The nanobody covered a patch of a bacterial type 11 methyltransferase where helices and adjoining loops set a few hydrophobic side chains among lysines and acidic residues. Structures and outcomes were computed, not measured, so every binding effect is a prediction.

Target sequence: MFGNSLYKDKDKSYFDHSRKELLKYVPEKIKKVLDVGCASGNFGKMLKEFYDCEVWGVEPDTLSAGIAGTKIDHVINSFFGPDIKIHSVNKFDCIFFNDVLEHLPHPEEALKLASNYLETNGCIVASIPNIRYYPVILSLLRYKDFKYSDAGVMDKTHLRFFTKKSIIRLFEDCNFKVETIEGINKHTYKYLEIANLLSFNNLEDMRYPQFAVVATKI

Starting nanobody: DVQLVESGGGLVQAGGSLGLSCAASGTLYRNNLMGWYRQAPGKQREMVATSSRNGYIDYADSAKGRFTISRDNAKNTVYLQMNSLKPEDTAVYYCNYESVRPGEPLADYWGQGTQVTVSS

This is the structural model for those sequences.
Amino acid sequence: MFGNSLYKDKDKSYFDHSRKELLKYVPEKIKKVLDVGCASGNFGKMLKEFYDCEVWGVEPDTLSAGIAGTKIDHVINSFFGPDIKIHSVNKFDCIFFNDVLEHLPHPEEALKLASNYLETNGCIVASIPNIRYYPVILSLLRYKDFKYSDAGVMDKTHLRFFTKKSIIRLFEDCNFKVETIEGINKHTYKYLEIANLLSFNNLEDMRYPQFAVVATKI
Amino acid sequence: DVQLVESGGGLVQAGGSLGLSCAASGTLYRNNLMGWYRQAPGKQREMVATSSRNGYIDYADSAKGRFTISRDNAKNTVYLQMNSLKPEDTAVYYCNYESVRPGEPLADYWGQGTQVTVSS
């Protein structure tokens, strides 16, 4: 039941596929950006629609990388790791980790690598699932169950699970200053709204399936 | 606020041409996307063509080769030249303006629409 609800919410939103809600966190004047885990290039294409920018992508899936090559300026068909084929002269105003860090056994290594490719005053923008999201917590508390699915916060391909606090810690431990961290894609649940009110908003974070993060290098 | 004023619709014979224009005014932002969408009776609104401020252009497959979008940034006006019109192009055509600025959600504005009718 809860798995269907989470999946259904994703299917209802055209913007979830393009991630237009993340544009709020993009700097106004970007010229060169890197999209780690660019998939078929839809986010990068959207960036080109709104900004005058050069878009690079990294994508390990060969088919998706090929499709992305028809949409963005440069695509590297590989994992984002120490052997990445990006010449060190290339620096980026913004590096995106949209729904990527949770799939990595060592997200800190990806962040440290990314710091080598940031321009002076460049930033990282990331979207990261929230393990405290109400349906997940409700499943644990009411049904004593932790059910993986094909999508959402409990996606079976996720290797790391985060709270707002642990996201901040991850970035700070990698020598980033977190400039912004906000819940995104808010959902309303009757009993959560009542419990949140009665707790003086101590459960506000549970409304959000994801956090958006903007971080700069220290 | 953004105001959008469309013009140029009407009735045309199959194989004919029409030009649409849309002028934007009000609080405009540098990072914006303007475009044309259409909605035929009983169908969902669909993208026809979009143009960014810096010249990035996208067309729906149904428009490629027949329609040309252009943009005058000084007048904040977008144009759609429609050639080789077919009866299936009959729809209300809407101007769209989207803009982004740091710290704010995407702003999204629509015109009132202009009717295009293509007779067989």
């Amino acid at each position: 039941m809860f798995g269907n609800s989470l999946y259904k919410d994703k299917d209802k939103s055209y913007f979830d596929h393009s991630r237009k809600e993340l544009l709020k966190y993009v700097p106004e004047k970007i010229k060169k950006v890197l999209d780690v885990g660019c998939a078929s290039g839809n986010f990068g294409k959207m960036l080109k629609e709104f900004y005058d920018c050069e878009v690079w992508g990294v994508e390990p899936d060969t088919l998706s990388a090929g499709i992305a090559g028809t949409k963005i300026d440069h695509v590297i068909n590989s994992f984002f790791g120490p052997d990445i084929k990006i010449h060190s002269v290339n620096k980026f105003d913004c590096i995106f980790f949209n729904d990527v860090l949770e799939h990595l056994p060592h997200p800190e290594e990806a962040l440290k690598l990314a710091s080598n490719y940031l321009e002076t005053n460049g930033c990282i923008v990331a979207s990261i699932p929230n393990i405290r999201y109400y349906p997940v917590i409700l499943s644990l508390l009411r049904y004593k169950d932790f059910k993986y699915s094909d999508a959402g916060v409990m996606d079976k391909t996720h290797l790391r699970f985060f709270t707002k606090k642990s996201i901040i810690r991850l970035f700070e431990d990698c020598n980033f200053k977190v400039e912004t961290i906000e819940g995104i894609n808010k959902h309303t649940y009757k009993y959560l709204e009542i419990a949140n009110l009665l707790s003086f908003n101590n459960l506000e974070d549970m409304r959000y399936p994801q956090f958006a993060v903007v971080a700069t290098k220290i | 606020d953004v105001q959008l004023v469309e013009s140029g619709g009407g009735l045309v014979q199959a194989g004919g041409s029409l030009g649409l224009s849309c002028a934007a005014s009000g609080t405009l932002y540098r990072n914006n996307l303007m475009g044309w969408y259409r909605q035929a009776p009983g169908k969902q609104r669909e993208m026809v063509a979009t143009s960014s401020r810096n010249g990035y252009i996208d067309y729906a497959d149904s428009a490629k080769g027949r329609f040309t979008i252009s943009r005058d940034n000084a007048k904040n006006t977008v144009y759609l030249q429609m050639n080789s019109l077919k009866p299936e192009d009959t729809a209300v055509y809407y101007c769209n303006y989207e803009s982004v600025r740091p710290g704010e959600p995407l702003a999204d504005y629509w015109g009132q629409g202009t009717q295009v009718t293509v007779s067989s």

Numbering is sequential along each chain and follows no antibody scheme. At the start, the binder's CDR1 loop lay against target Glu28, and CDR2 ran along target Lys45, Lys48, Glu49 and Asp52. CDR3 reached target Lys20 and the hydrophobic cluster of Leu23, Phe50 and Tyr51.

Step 1 made Arg30→Tyr, Asn32→Leu and Leu33→Trp in CDR1, for a large predicted loss. Arg30 had rested on target Glu28 and Lys29, and Leu33 on Glu49 and Phe50. The variant could not be placed reliably, so crowding by tryptophan was only a possible cause.

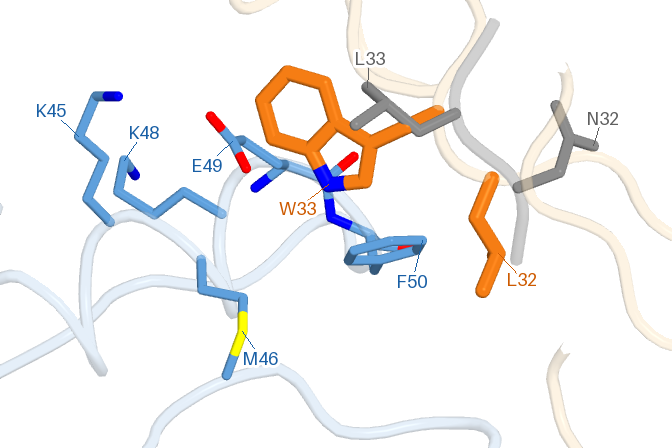
Leu33→Trp and Asn32→Leu overlaid on the earlier pose near target Glu49 and Phe50, with old side chains gray, new ones orange and target residues blue. Throughout, dashed lines are the polar contacts of just the one model drawn; the text follows the consensus of the predictions, so the two can differ.

Step 2 paired Asn31→Arg in CDR1 with Asp108→Glu in CDR3, and the predicted effect was positive. Like asparagine, Arg31 hydrogen-bonded to the backbone of target Glu28 and touched Tyr51. It also formed a salt bridge with Glu28, lay against Phe50 and bonded to that residue's backbone, while binder Arg30 gained its own bridge to Glu28. Position 108 had no stable contact before or after, so arginine's reach and charge were the likelier explanation. Both mutations were carried forward in the current lead.

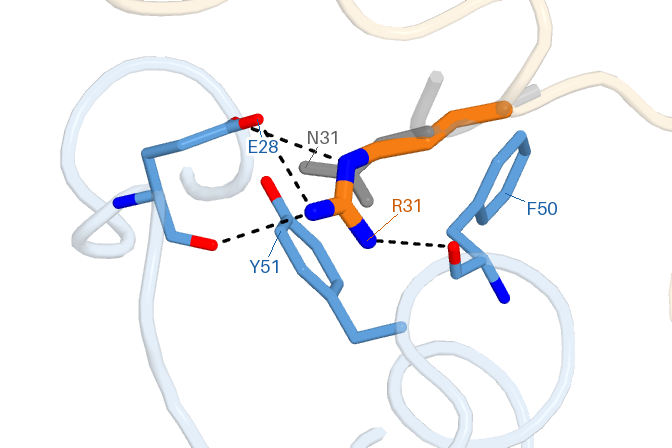
Asn31→Arg beside target Glu28, Phe50 and Tyr51.

In step 3, Arg31→His with Ser99→Val and Pro102→Ala in CDR3 brought a predicted loss. His31 kept the backbone bonds but offered target Glu28 a hydrogen bond in place of the salt bridge, plausibly a poorer match for a carboxylate. Ala102 added a backbone bond to Glu28, and position 99 stayed peripheral.

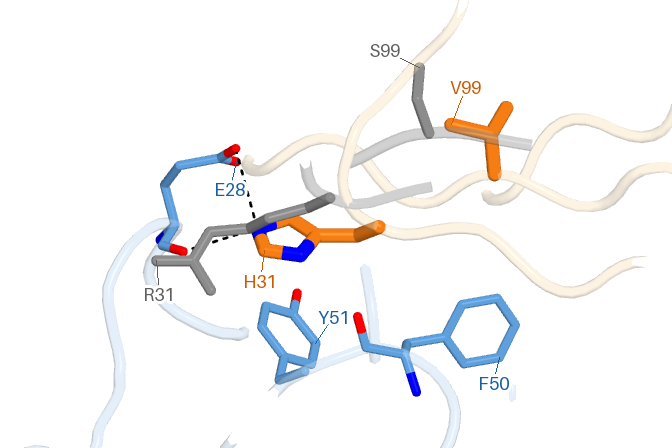
Arg31→His and Ser99→Val with target Glu28, Phe50 and Tyr51.

Step 4 combined Arg31→Leu with Ser52→Arg and Tyr56→Trp in CDR2. The predicted effect was strongly negative, and no dependable complex emerged. Leucine could not reproduce Arg31's polar bonds, and the larger CDR2 residues may have fitted poorly where serine and tyrosine had met target Glu49 and Lys48.

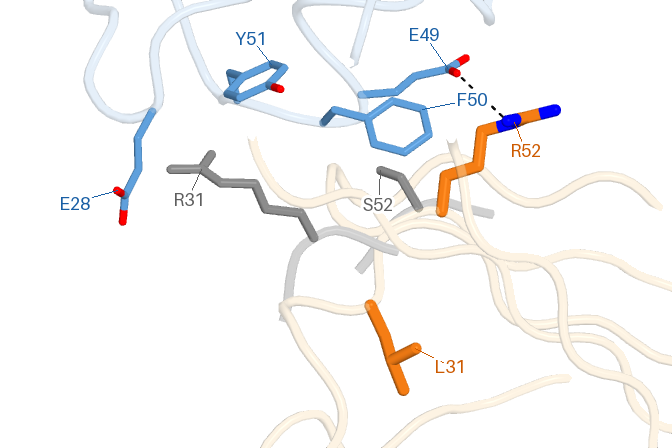
Arg31→Leu and Ser52→Arg near target Glu28, Glu49 and Phe50.

Asn54→Lys in CDR2, with Glu98→Tyr and Pro102→Lys in CDR3, gave a large predicted loss in step 5. Asn54 had bonded to the backbone of target Lys48 and Glu49, Glu98 had paired with Lys20, and Pro102 had leaned on Glu28. The variant's placement was too uncertain to show which change mattered.

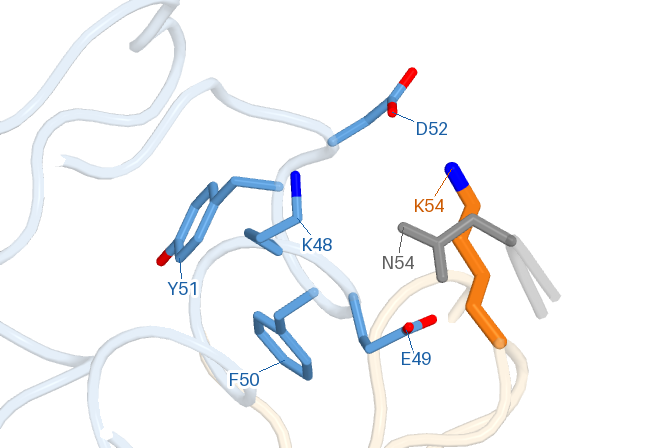
Asn54→Lys beside the target stretch from Lys48 to Asp52.

Step 6 introduced Ser52→Gly and Val100→Pro, with a negative predicted effect. Glycine lost serine's bond to the backbone of target Glu49, while proline in CDR3 kept valine's contacts with Leu23 and Phe50. The binder shifted, and its Arg30 and Arg31 lost their salt bridges to target Glu28, so part of the cost may have arisen away from the mutations.

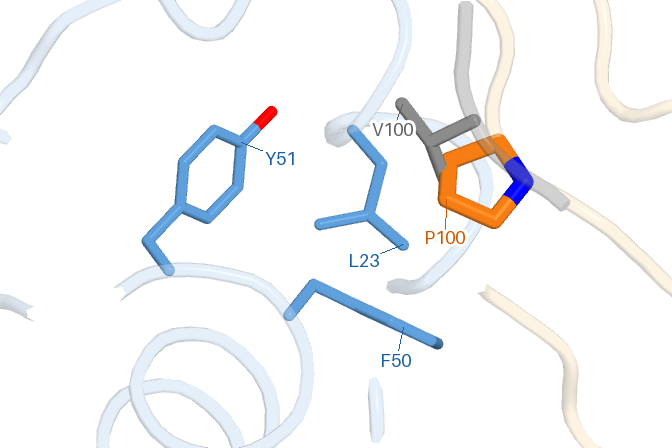
Val100→Pro against target Leu23, Phe50 and Tyr51.

For Arg31→Asn, Leu33→Gly and Tyr56→Phe in step 7, the predicted loss was large. Asn31 only grazed the site that arginine had occupied, Gly33 hardly reached target Phe50, and Phe56 kept Glu49 but lost Lys48. Shrinking all three side chains probably stripped away too much interface.

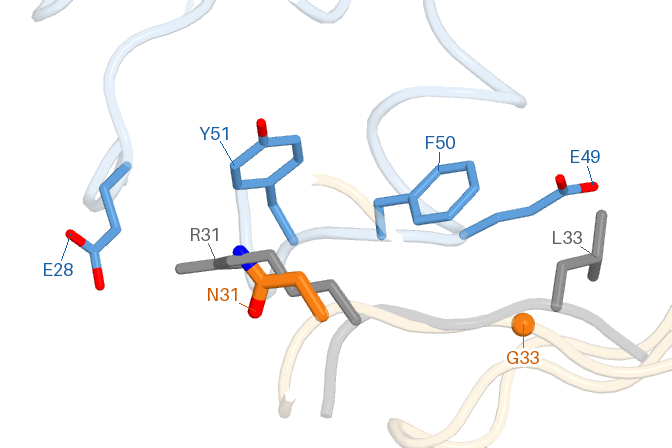
Arg31→Asn and Leu33→Gly with target Glu28, Glu49, Phe50 and Tyr51.

Step 8, Asn32→Leu in CDR1 with Gly103→Ser in CDR3, also produced a large predicted loss. Both original residues had only brushed the target, at Phe50 and Lys24 respectively, and the variant had no reliable placement. Contacts did not explain the result, although asparagine and glycine often support loop shapes that other residues adopt poorly.

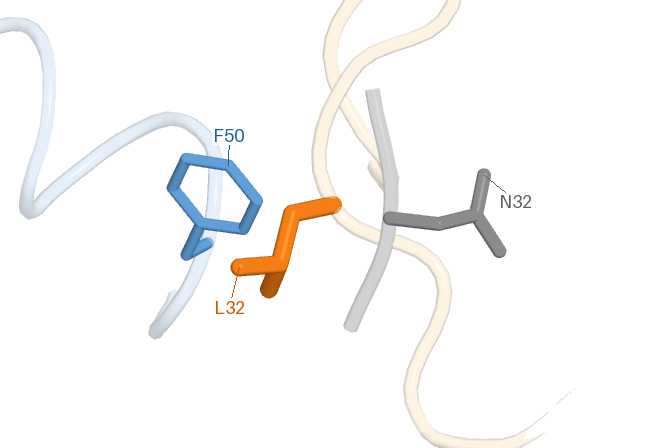
Asn32→Leu overlaid on the earlier pose near target Phe50.

Step 9 tried Arg31→Lys, Asn32→Met and Gly103→Val, and the predicted effect was strongly negative. No clear binding mode was found. Lysine preserved the charge that had faced target Glu28, though not arginine's branched hydrogen-bonding group. Since positions 32 and 103 changed again, disturbed loops were an equally plausible cause.

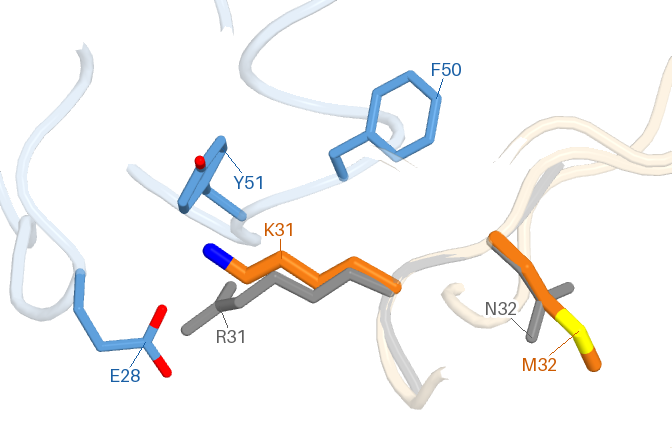
Arg31→Lys and Asn32→Met overlaid on the earlier pose by target Glu28, Phe50 and Tyr51.

Arg30→Asp, Arg31→Ile and Pro102→Arg made step 10 a large predicted loss. Positions 30 and 31 both let go of the target and the binder moved, while Arg102 lay against target Pro27 and Glu28 without a salt bridge. Removing CDR1's positive charges and putting an acid near Glu28 probably undid that anchor.

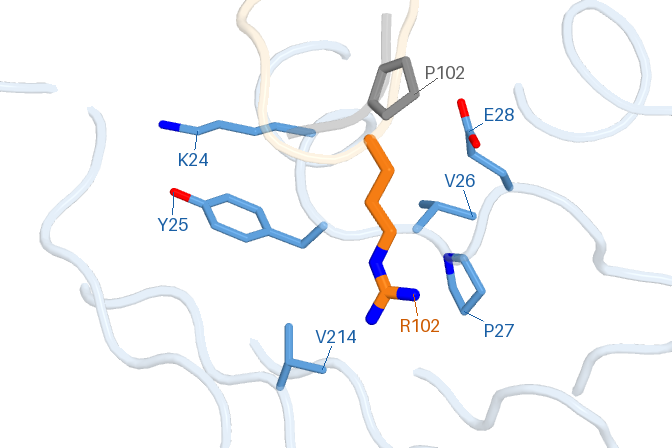
Pro102→Arg near target Pro27 and Glu28, with the old binder overlaid on the new pose.

In step 11, Tyr56→Arg, Asp58→Lys and Val100→Ile had a negative predicted effect. Arg56 bonded to the backbone of target Lys48 but brought like charges together, and Lys58 gave up aspartate's salt bridge to Lys45. Ile100 kept valine's contacts, which suggested that the trouble lay in making CDR2 positive beside target lysines.

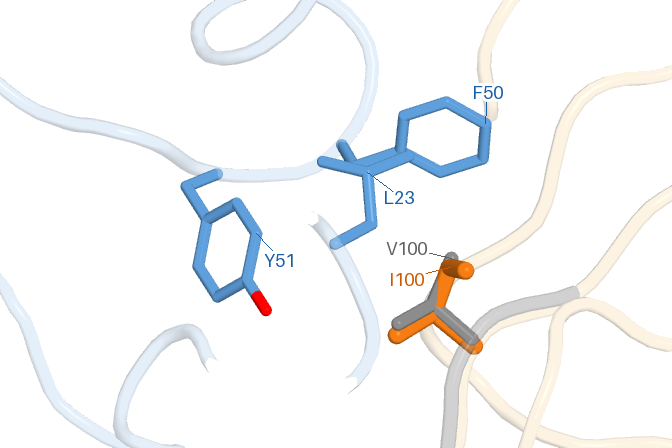
Val100→Ile by target Leu23, Phe50 and Tyr51, with the old binder overlaid on the new pose.

Step 12 joined Arg31→Asn to Tyr56→Arg and ended in a predicted loss. Asn31 held the backbone of target Glu28 but lacked the salt bridge and the Phe50 contacts. Arg56 again put its charge near target Lys48, where tyrosine had made a hydrogen bond. Either change could have been responsible.

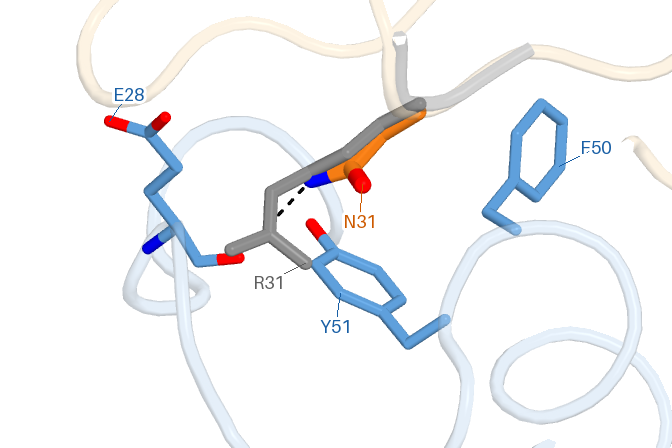
Arg31→Asn by target Glu28, Phe50 and Tyr51, with the old binder overlaid on the new pose.

With Arg31→Ile, Leu33→Lys and Ser52→His, the predicted effect of step 13 was strongly negative. The binder's position could not be resolved. Isoleucine could not pair with target Glu28, lysine may have suited the Phe50 ring poorly, and histidine may have been too large for serine's place beside Glu49.

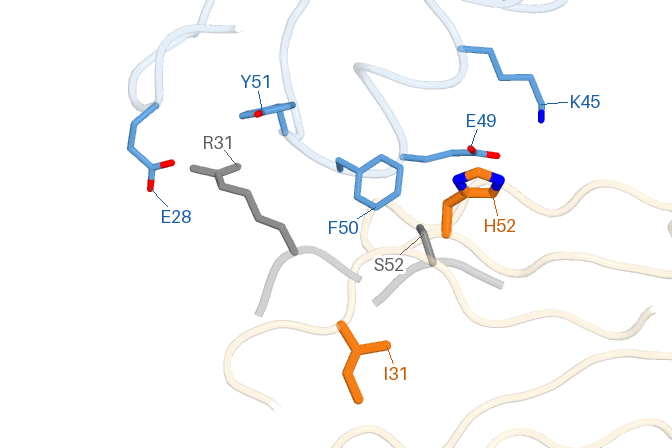
Arg31→Ile and Ser52→His overlaid on the earlier pose near target Glu28, Glu49 and Phe50.

Step 14 made Tyr56→Asn and, in CDR3, Leu106→Phe, yielding a predicted loss. Phe106 extended leucine's contact with target Lys20 to Leu23 and Phe50. Asn56 bonded to the backbone of target Lys48 but lost the ring's packing against Lys48 and Glu49, and the binder shifted. Those changes may have outweighed the added CDR3 contact.

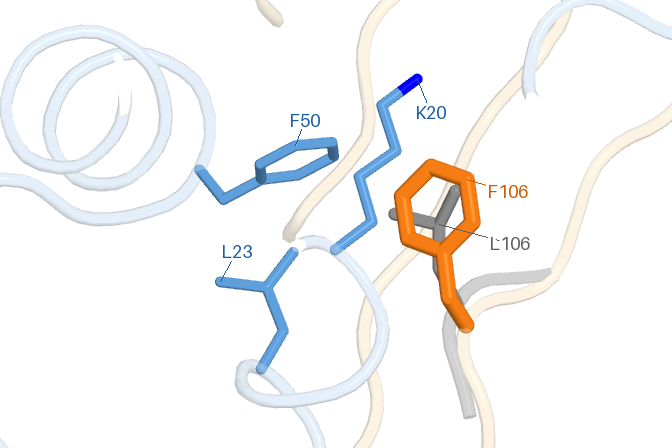
Leu106→Phe by target Lys20, Leu23 and Phe50, with the old binder overlaid on the new pose.

Leu33→Val, Ser52→Ala and Asp58→Asn in step 15 left predicted binding essentially unchanged. Val33 touched target Glu49 as well as Phe50, and Asn58 exchanged the Lys45 salt bridge for hydrogen bonds to Lys45 and Glu49. Ala52 lost the bond to Glu49's backbone, and binder Arg31 lost its salt bridge. These changes may have cancelled out, and the current lead stayed.

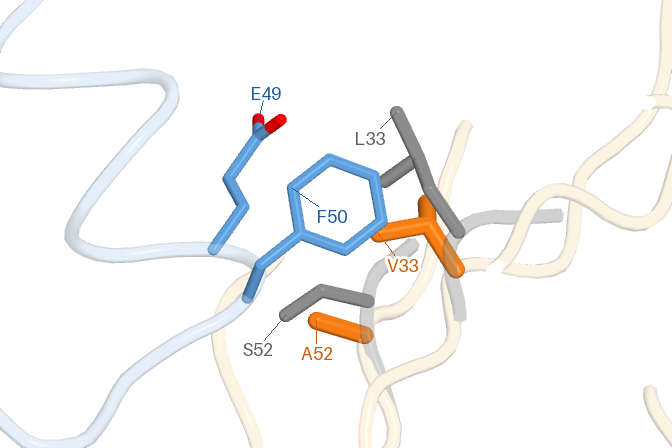
Leu33→Val and Ser52→Ala beside target Glu49 and Phe50.

Step 16 tested Arg30→His, Leu33→Phe and Thr50→Gln, and a large predicted loss followed. No trustworthy pose remained. Mostly neutral histidine was unlikely to keep Arg30's bridge to target Glu28, and a ring at 33 may have crowded target Phe50. Binder Thr50 in CDR2 had scarcely met target Glu49, leaving its role unclear.

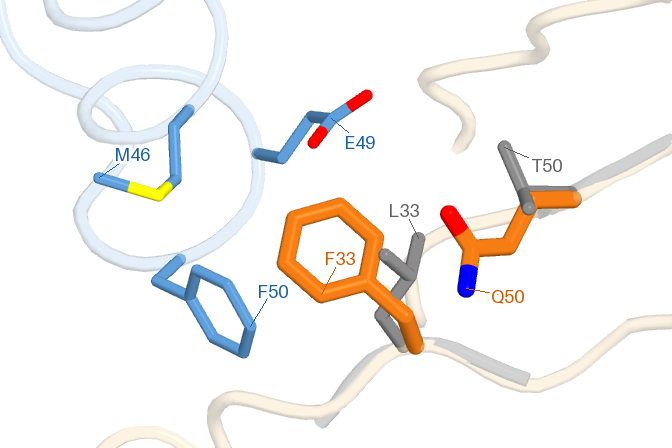
Leu33→Phe and Thr50→Gln overlaid on the earlier pose near target Met46, Glu49 and Phe50.

Step 17 combined Arg30→Lys, Leu33→Ile and Tyr56→Phe for a predicted gain. Lys30 preserved the salt bridge to target Glu28, and Ile33 touched Glu49 in addition to Phe50. Phe56 lost the hydrogen bond to target Lys48 but still lay along Lys48 and Glu49. A closer fit at 33 was possible, though such similar contacts explained little. This variant became the current lead.

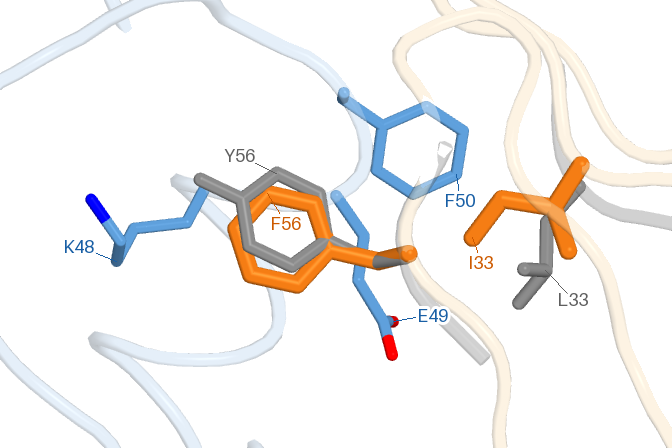
Tyr56→Phe and Leu33→Ile against target Lys48, Glu49 and Phe50.

Step 18 made Phe56→Tyr, Asp58→Asn and Glu98→Leu, and the predicted effect was positive. The restored hydroxyl at 56 bonded to target Lys48 and Asp52. Asn58 gave up the Lys45 salt bridge, removed a negative charge beside target Glu49, and hydrogen-bonded to Tyr14, Lys45 and Glu49. Leu98 traded the bridge to target Lys20 for hydrophobic contact with Phe15 and Phe50. Binder Ile33 now reached Phe15 too, while binder Thr50 and framework Met47 settled against Tyr14. Engaging this aromatic loop plausibly repaid the lost salt bridges, though no mutation was isolated. All three were kept.

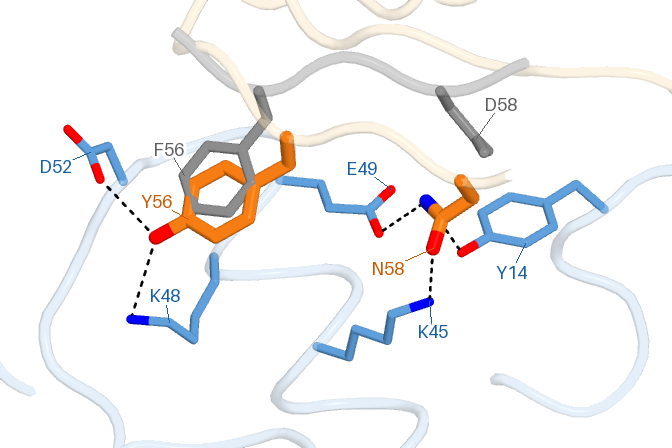
Phe56→Tyr and Asp58→Asn with target Tyr14, Lys45, Lys48, Glu49 and Asp52.

That design was the best overall, with a confidently modelled interface and a large predicted gain over the start. It carried Arg30→Lys, Asn31→Arg, Leu33→Ile, Asp58→Asn, Glu98→Leu and Asp108→Glu.

Final nanobody: DVQLVESGGGLVQAGGSLGLSCAASGTLYKRNIMGWYRQAPGKQREMVATSSRNGYINYADSAKGRFTISRDNAKNTVYLQMNSLKPEDTAVYYCNYLSVRPGEPLAEYWGQGTQVTVSS

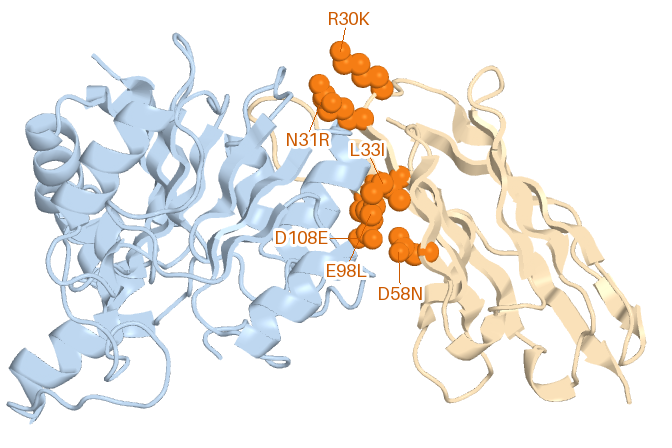
The whole final complex, with the target pale blue, the binder pale orange and side chains that differ from the start as orange spheres.

Because mutations always came in groups, the preferences at single positions remained inferences. The predictions favored positive charge facing target Glu28, with lysine or arginine at binder position 30 and arginine at 31. Every variant that replaced Arg31 fared worse. Over target Phe15, Leu23 and Phe50, they favored aliphatic side chains: Ile33, Leu98, Val100 and Leu106. Along target Lys45 to Asp52, they favored neutral residues, with small Ser52 and Asn54 bonding to the backbone, tyrosine or phenylalanine at 56, and Asn58 linking oppositely charged neighbours and reaching Tyr14. They weighed against an acid at 30, an aromatic, lysine or glycine at 33, bulk at 52, and added positive charge at 54, 56 or 58. They also favored leaving Asn32 and Gly103 alone, despite how little those residues touched the target.